Engineer: The target is the polyketide-8 synthase acyl carrier protein from Actinomycetes: MAEITDDIRERVKKIVCDILEVEPAELTETTVYTEEFGADSLAVIEILTALEDTLDVSIDQAEAPRMVSLAGIYDVLAEA

The starting binder is a nanobody: QWQLVESGGGLVQAGGSLRLSCTASGFTLSDYHSGWYRQTAGNEREWVAFILSKDRLVYADSVEGRFTISRDNAKNTVYLQMNSLKPEDTAVYYCAARSPYREGLPRIHYWGQGTPVTVSS

This is the structural model for those sequences.
């Protein structure tokens, strides 16, 4: 994945909020949603899968522990 | 009429095995993420195993290596093979299916009625 655009950031946030069923205002870049919202590891893997399908990328499931915040997701996507 | 019907629960001694089945009607199970949750008395349901998009199989840490999830598309049925059972696995097991995330589309969730599993020590 090349540089992370504002469009990609907006789409990532929307996907995360939709899957977690939280309002965008509740989710900042550094919110650890597994801690703040009690999201379980299945929710994280579902977010991973939704990102793969929506952004047409491949994400190693081993990255899931890093994908517990928007900031973590952006880092993973920038490295792909 | 859409439904999920579980079977295969029962009483088993620790170290034993059970195979749960869940048959979907009214929708094609392979179009959905499908799998199993379980619930012990006084606690919230917790996920056990799921089949996600592109047949990605995922397991909760507590069951990985002991449980195997699979699906038979011709029978519209998802299975949970439970080996090396422990008393801690005692719960009501629920089949679940939910639509994959699609931008702009509502997510659809289906639940089964639950099948009790008791693992005696």
């Amino acid at each position: 994945m090349a540089e992370i655009t504002d469009d990609i950031r907006e789409r990532v946030k929307k996907i995360v909020c939709d899957i977690l069923e939280v309002e965008p205002a509740e989710l900042t870049e550094t919110t650890v949603y597994t801690e703040e919202f009690g999201a379980d590891s299945l929710a994280v893997i579902e977010i991973l899968t939704a990102l793969e399908d929506t952004l047409d990328v491949s994400i190693d499931q081993a990255e899931a522990p890093r994908m517990v915040s928007l900031a973590g997701i952006y880092d993973v996507l920038a490295e792909a | 009429q859409w439904q999920l019907v579980e079977s295969g629960g029962g009483l088993v001694q620790a170290g034993g095995s059970l195979r749960l089945s869940c048959t979907a009607s009214g929708f094609t199970l392979s179009d959905y993420h499908s799998g199993w949750y379980r619930q012990t008395a006084g606690n919230e349901r917790e996920w056990v195993a799921f089949i996600l998009s592109k047949d990605r199989l995922v397991y909760a840490d507590s069951v990985e290596g002991r449980f195997t999830i699979s699906r038979d598309n011709a029978k519209n049925t998802v299975y949970l093979q439970m080996n090396s059972l422990k008393p801690e696995d005692t719960a009501v097991y629920y089949c679940a299916a939910r639509s994959p995330y699609r931008e702009g589309l509502p997510r659809i969730h289906y639940w089964g009625q639950g099948t009790p599993v008791t693992v005696s020590s």

Where does it sit?

Analyst: On a mostly helical site where the target's acidic Asp18, Glu21, Glu46, Glu52 and Asp53 accompany hydrophobic Ile19, Leu42 and Ile45. Numbering is sequential along each chain. All structures and outcomes here are computed, with no experimental backing.

Engineer: Does S53T weaken or strengthen binding?

Analyst: Neither; predicted binding is steady, so the start remains the reference, our running best. In CDR2, serine hydrogen-bonds to target Asp53, while threonine only grazes it and Thr49. Contacts gained elsewhere may offset the losses.

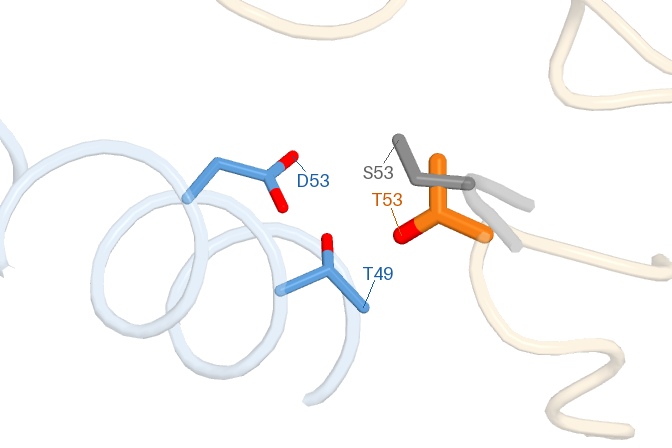
S53T beside target Thr49 and Asp53, with the old side chain gray, the new one orange and target residues blue. Only one of the repeated predictions is pictured each time, with dashes for its possible hydrogen bonds; the text counts only contacts that most of the models share.

Engineer: What is the net effect of Y101L?

Analyst: A predicted gain in binding, making this the reference. The CDR3 tyrosine touches target Ile15, Asp18, Ile19 and Ala50 and hydrogen-bonds to Asp18. Leucine keeps only the Ile15 and Asp18 packing, but binder His33 gains a hydrogen bond to target Glu46. Less bulk may let the nanobody seat better.

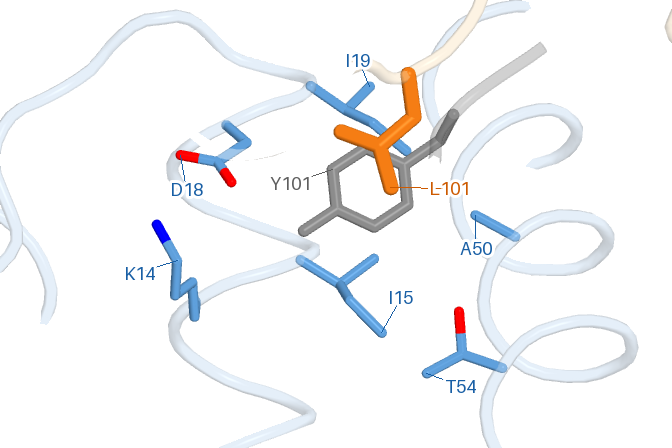
Y101L among target Ile15, Asp18, Ile19 and Ala50.

Engineer: Any binding benefit from R56E/V58L?

Analyst: None; it's a large predicted liability. Binder Arg56 in CDR2 forms a salt bridge with target Glu52, whereas glutamate only hydrogen-bonds to Gln61. The new leucine rests more firmly against target Ile45. Charge repulsion is plausible, though this round doesn't separate the mutations.

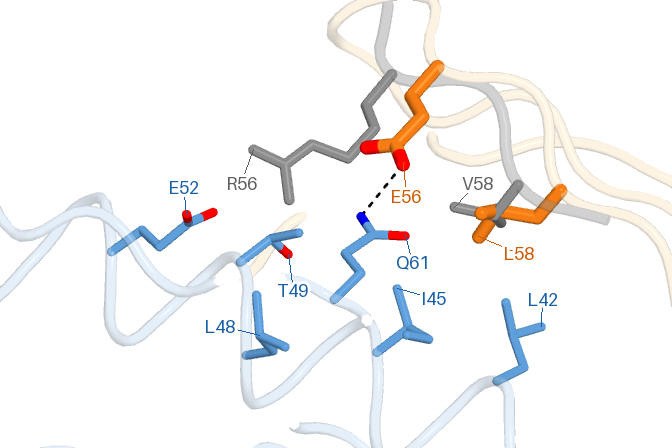
R56E/V58L near target Ile45, Thr49, Glu52 and Gln61.

Engineer: Would R107S outcompete the reference?

Analyst: No, it's expected to lose badly. This CDR3 arginine lies against target Glu21 and pairs with Glu46. Serine hydrogen-bonds to Glu21 but lacks the charge and reach for that salt bridge, which probably explains the drop.

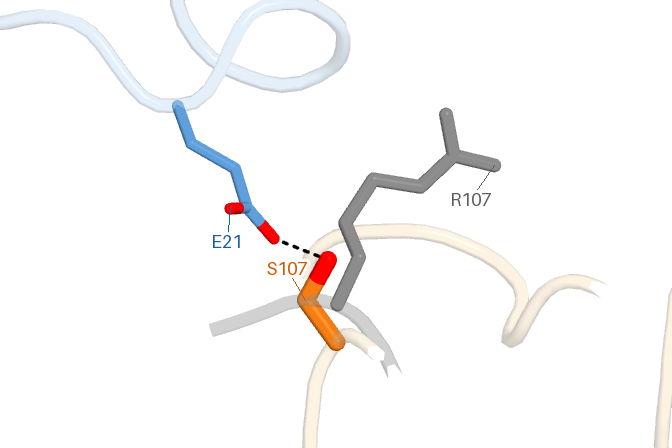
R107S beside target Glu21, with the old binder overlaid on the new pose.

Engineer: Up, down or flat: how does L105T/H109F affect binding?

Analyst: Sharply down, in the prediction. Neither residue at CDR3 position 105 steadily touches the target, while phenylalanine cannot make binder His109's hydrogen bond to target Glu21. That loss may matter, but so might an effect of L105T on loop shape.

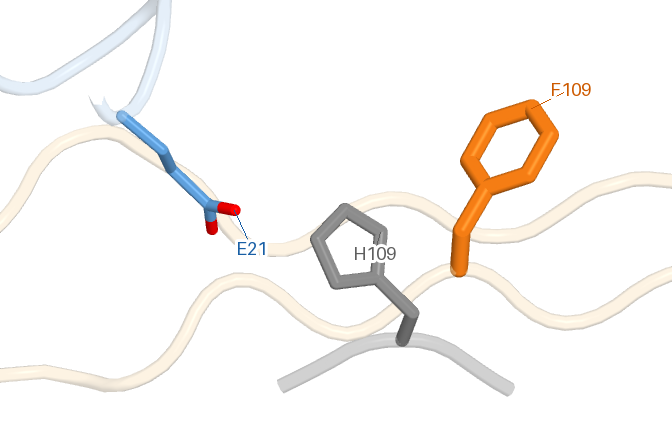
H109F near target Glu21.

Engineer: Does R98K/L101T weaken or strengthen binding?

Analyst: It strengthens predicted binding and becomes the reference. In CDR3, lysine preserves arginine's salt bridge to target Glu46, and threonine keeps leucine's contact with target Asp18 while releasing Ile15. Binder Arg56 gains a hydrogen bond to target Gln61. A small polar residue may suit the aspartate, but neither mutation can take sole credit.

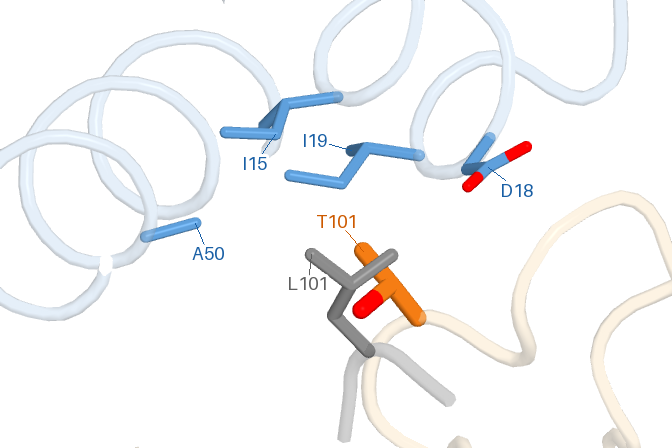
L101T among target Ile15, Asp18, Ile19 and Ala50.

Engineer: What is the net effect of F50N?

Analyst: A large loss in modelled binding. Both side chains at this CDR2 position touch target Leu42, but small, polar asparagine presumably covers it less well than an aromatic ring. Binder His33 also loses target Glu46, and new hydrogen bonds elsewhere don't appear to compensate.

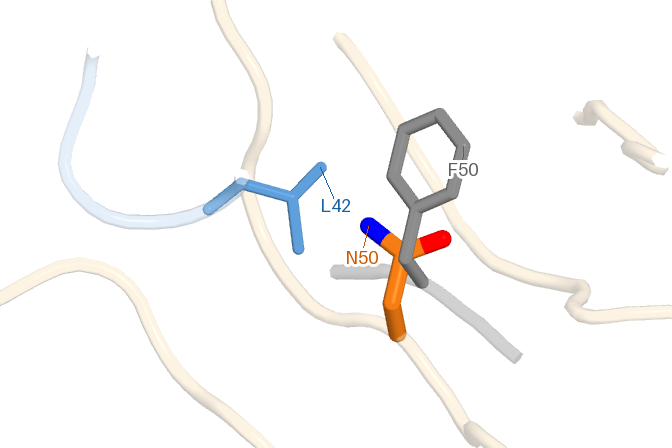
F50N beside target Leu42.

Engineer: Any benefit from L52I/R107Y?

Analyst: None; predicted binding is much worse. Binder residue 52, in CDR2, shifts from target Glu46 to Thr49. Binder Arg107 holds the target's Ile19 backbone, Glu21 and Glu46, whereas tyrosine finds no lasting partner. Losing that network is the likelier cause, though both mutations may contribute.

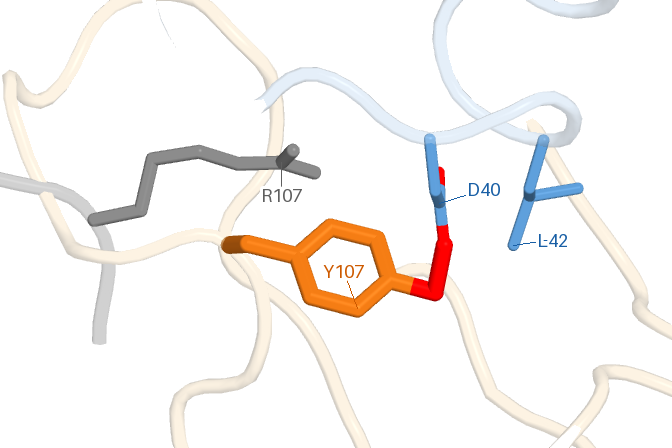
R107Y with target Asp40 and Leu42, the old binder superimposed on the new pose.

Engineer: Would T101Y outcompete the reference?

Analyst: No, it's predicted to lose by a wide margin. Where threonine touches only target Asp18, tyrosine recovers Ile15, Ile19, Ala50 and the Asp18 hydrogen bond. Yet binder His33 and Leu52 both lose target Glu46. Together with Y101L, this suggests that the ring gains local contacts at the expense of overall fit.

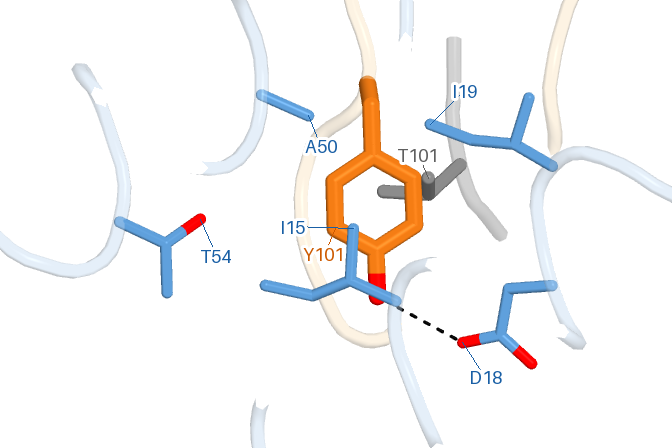
T101Y among target Ile15, Asp18, Ile19 and Ala50.

Engineer: Up, down or flat for R56Q?

Analyst: Predicted binding goes far down. Arginine leans on target Thr49, pairs with Glu52 and hydrogen-bonds to Gln61. Neutral glutamine merely brushes Thr49 and Gln61, so polarity without the charge and length seems insufficient.

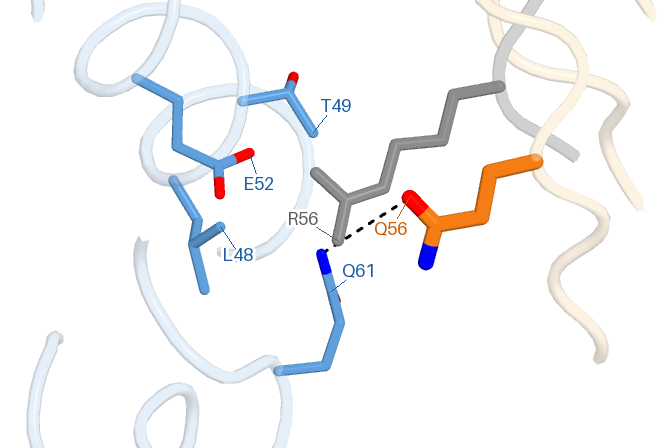
R56Q near target Thr49, Glu52 and Gln61.

Engineer: Does L52Y/K98L weaken or strengthen binding?

Analyst: It greatly weakens modelled binding. Binder residue 52 leaves target Glu46 for Leu48, Thr49 and a hydrogen bond to Glu52. Leucine at binder position 98 cannot keep lysine's salt bridge to target Glu46, and the pose shifts. Releasing that glutamate may be the cost, with either mutation potentially responsible.

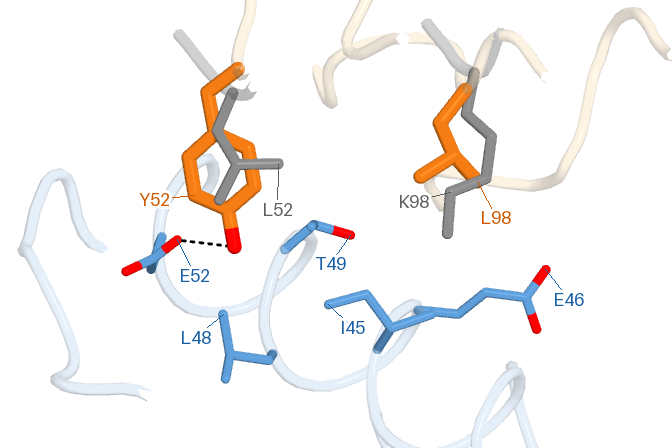
L52Y/K98L near target Glu46, Leu48, Thr49 and Glu52, with the old binder overlaid on the new pose.

Engineer: What is the net effect of R56W?

Analyst: A large predicted loss. Tryptophan spreads across target Ile45, Leu48, Thr49 and Gln61 and retains the Gln61 hydrogen bond. However, arginine's bridge to target Glu52 disappears, as does binder His33's hold on target Glu46. Extra packing apparently cannot replace the charge pair.

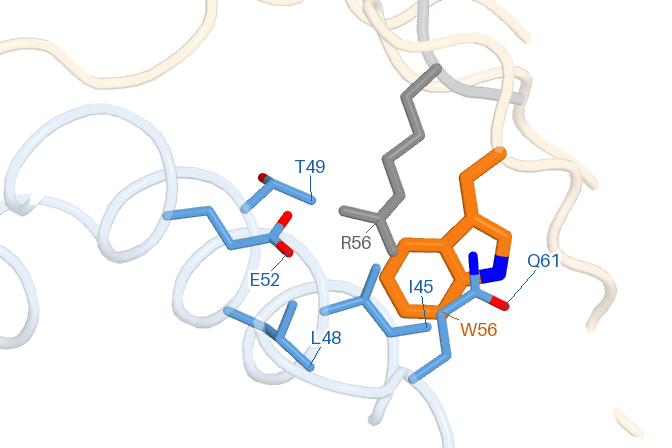
R56W among target Ile45, Leu48, Thr49, Glu52 and Gln61.

Engineer: Any binding benefit from R56Q/K98V?

Analyst: None; it's a severe computed liability. The salt bridges to target Glu52 and Glu46 both vanish. Glutamine skims target Thr49 and Gln61, and valine makes no stable contact. Since R56Q is already damaging alone, valine's share is unclear.

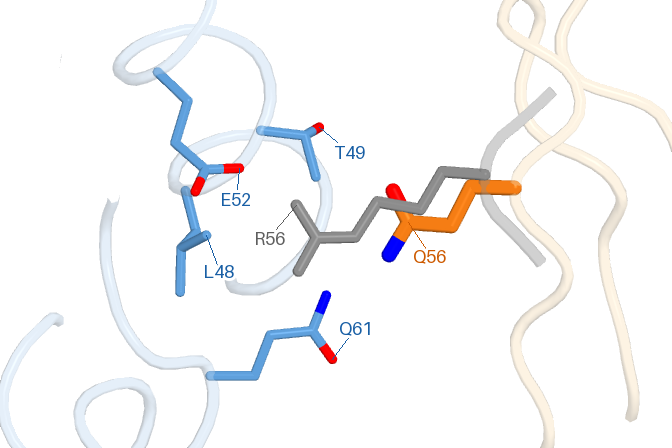
R56Q beside target Leu48, Thr49, Glu52 and Gln61.

Engineer: Would R107K outcompete the reference?

Analyst: No, it's expected to fall far behind. Lysine still touches target Glu21 but loses arginine's Glu46 salt bridge and its hydrogen bond to the Ile19 backbone. Charge alone seems inadequate here, since arginine's longer side chain and broad guanidinium group can engage several partners at once.

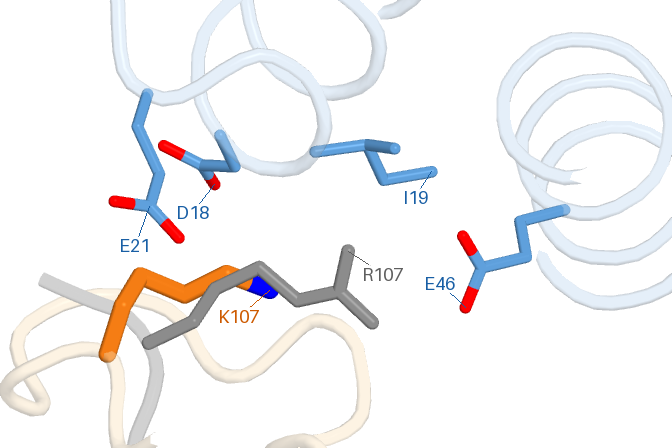
R107K among target Asp18, Ile19, Glu21 and Glu46.

Engineer: Up, down or flat for K54G/H109V?

Analyst: Steeply down, as modelled. Binder Lys54 in CDR2 forms a salt bridge with target Asp53, and binder His109 hydrogen-bonds to target Glu21. Neither replacement keeps a steady contact. Either loss could explain the result, as could glycine's added flexibility.

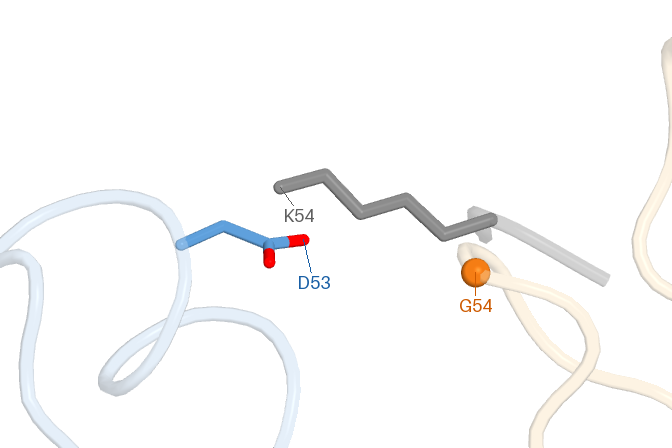
K54G near target Asp53.

Engineer: Does F50Y/R107K weaken or strengthen binding?

Analyst: It weakens predicted binding greatly. Tyrosine meets target Leu42 as phenylalanine does, while lysine trades arginine's network for a salt bridge to target Asp18. R107K alone causes a large loss, so this round says little about the added hydroxyl.

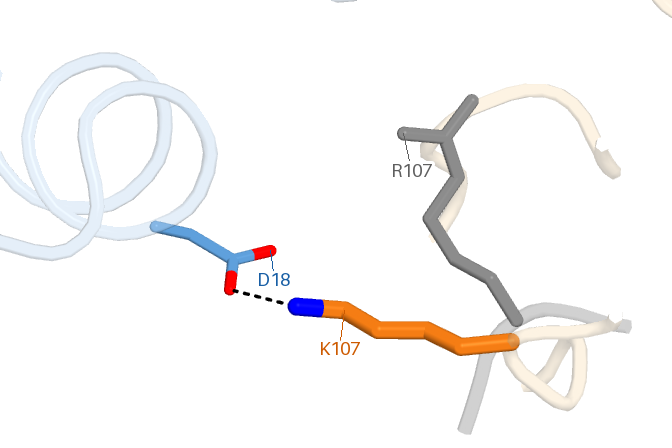
R107K beside target Asp18, with the old binder superimposed on the new pose.

Engineer: Which design comes out best overall?

Analyst: The one from the R98K/L101T round, which is R98K/Y101T relative to the start. It is predicted to bind better than the start, and its interface is modelled with confidence.

Its sequence is: QWQLVESGGGLVQAGGSLRLSCTASGFTLSDYHSGWYRQTAGNEREWVAFILSKDRLVYADSVEGRFTISRDNAKNTVYLQMNSLKPEDTAVYYCAAKSPTREGLPRIHYWGQGTPVTVSS

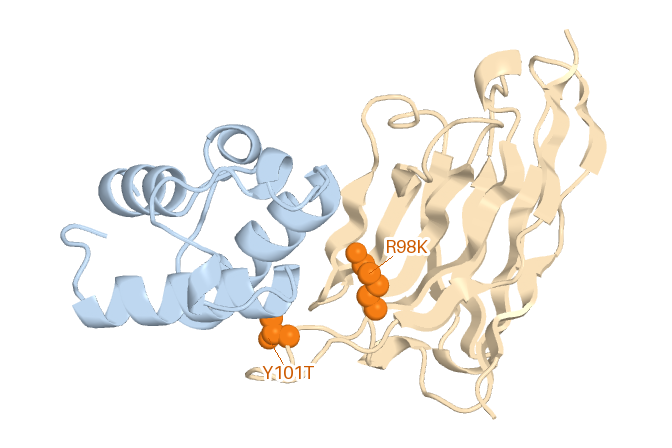
The whole final complex, with the target pale blue, the binder pale orange and the R98K/Y101T side chains as orange spheres.

Engineer: So what does this target want from a binder?

Analyst: The predictions favor well-placed positive charges facing its acidic residues. Binder Arg56 pairs with target Glu52, and binder Arg107 spans target Ile19, Glu21 and Glu46. Both arginines are supported by single mutations. Target Glu46 looks central, also receiving binder His33, Leu52 and a positive residue at 98.

The predictions also favor aromatic cover for the hydrophobic patch, with binder Phe50 on target Leu42 and framework Trp47 on target Leu42 and Ile45, plus a compact residue such as threonine at binder position 101. Binder Lys54 and His109 add polar contacts with target Asp53 and Glu21, though their evidence comes only from paired mutations.

They disfavor neutralizing or reversing the charge at binder position 56, replacing Arg107 even with lysine, and placing asparagine at 50 or tyrosine at 101. Extra local contacts seem a poor trade when the hold on target Glu46 or Glu52 loosens.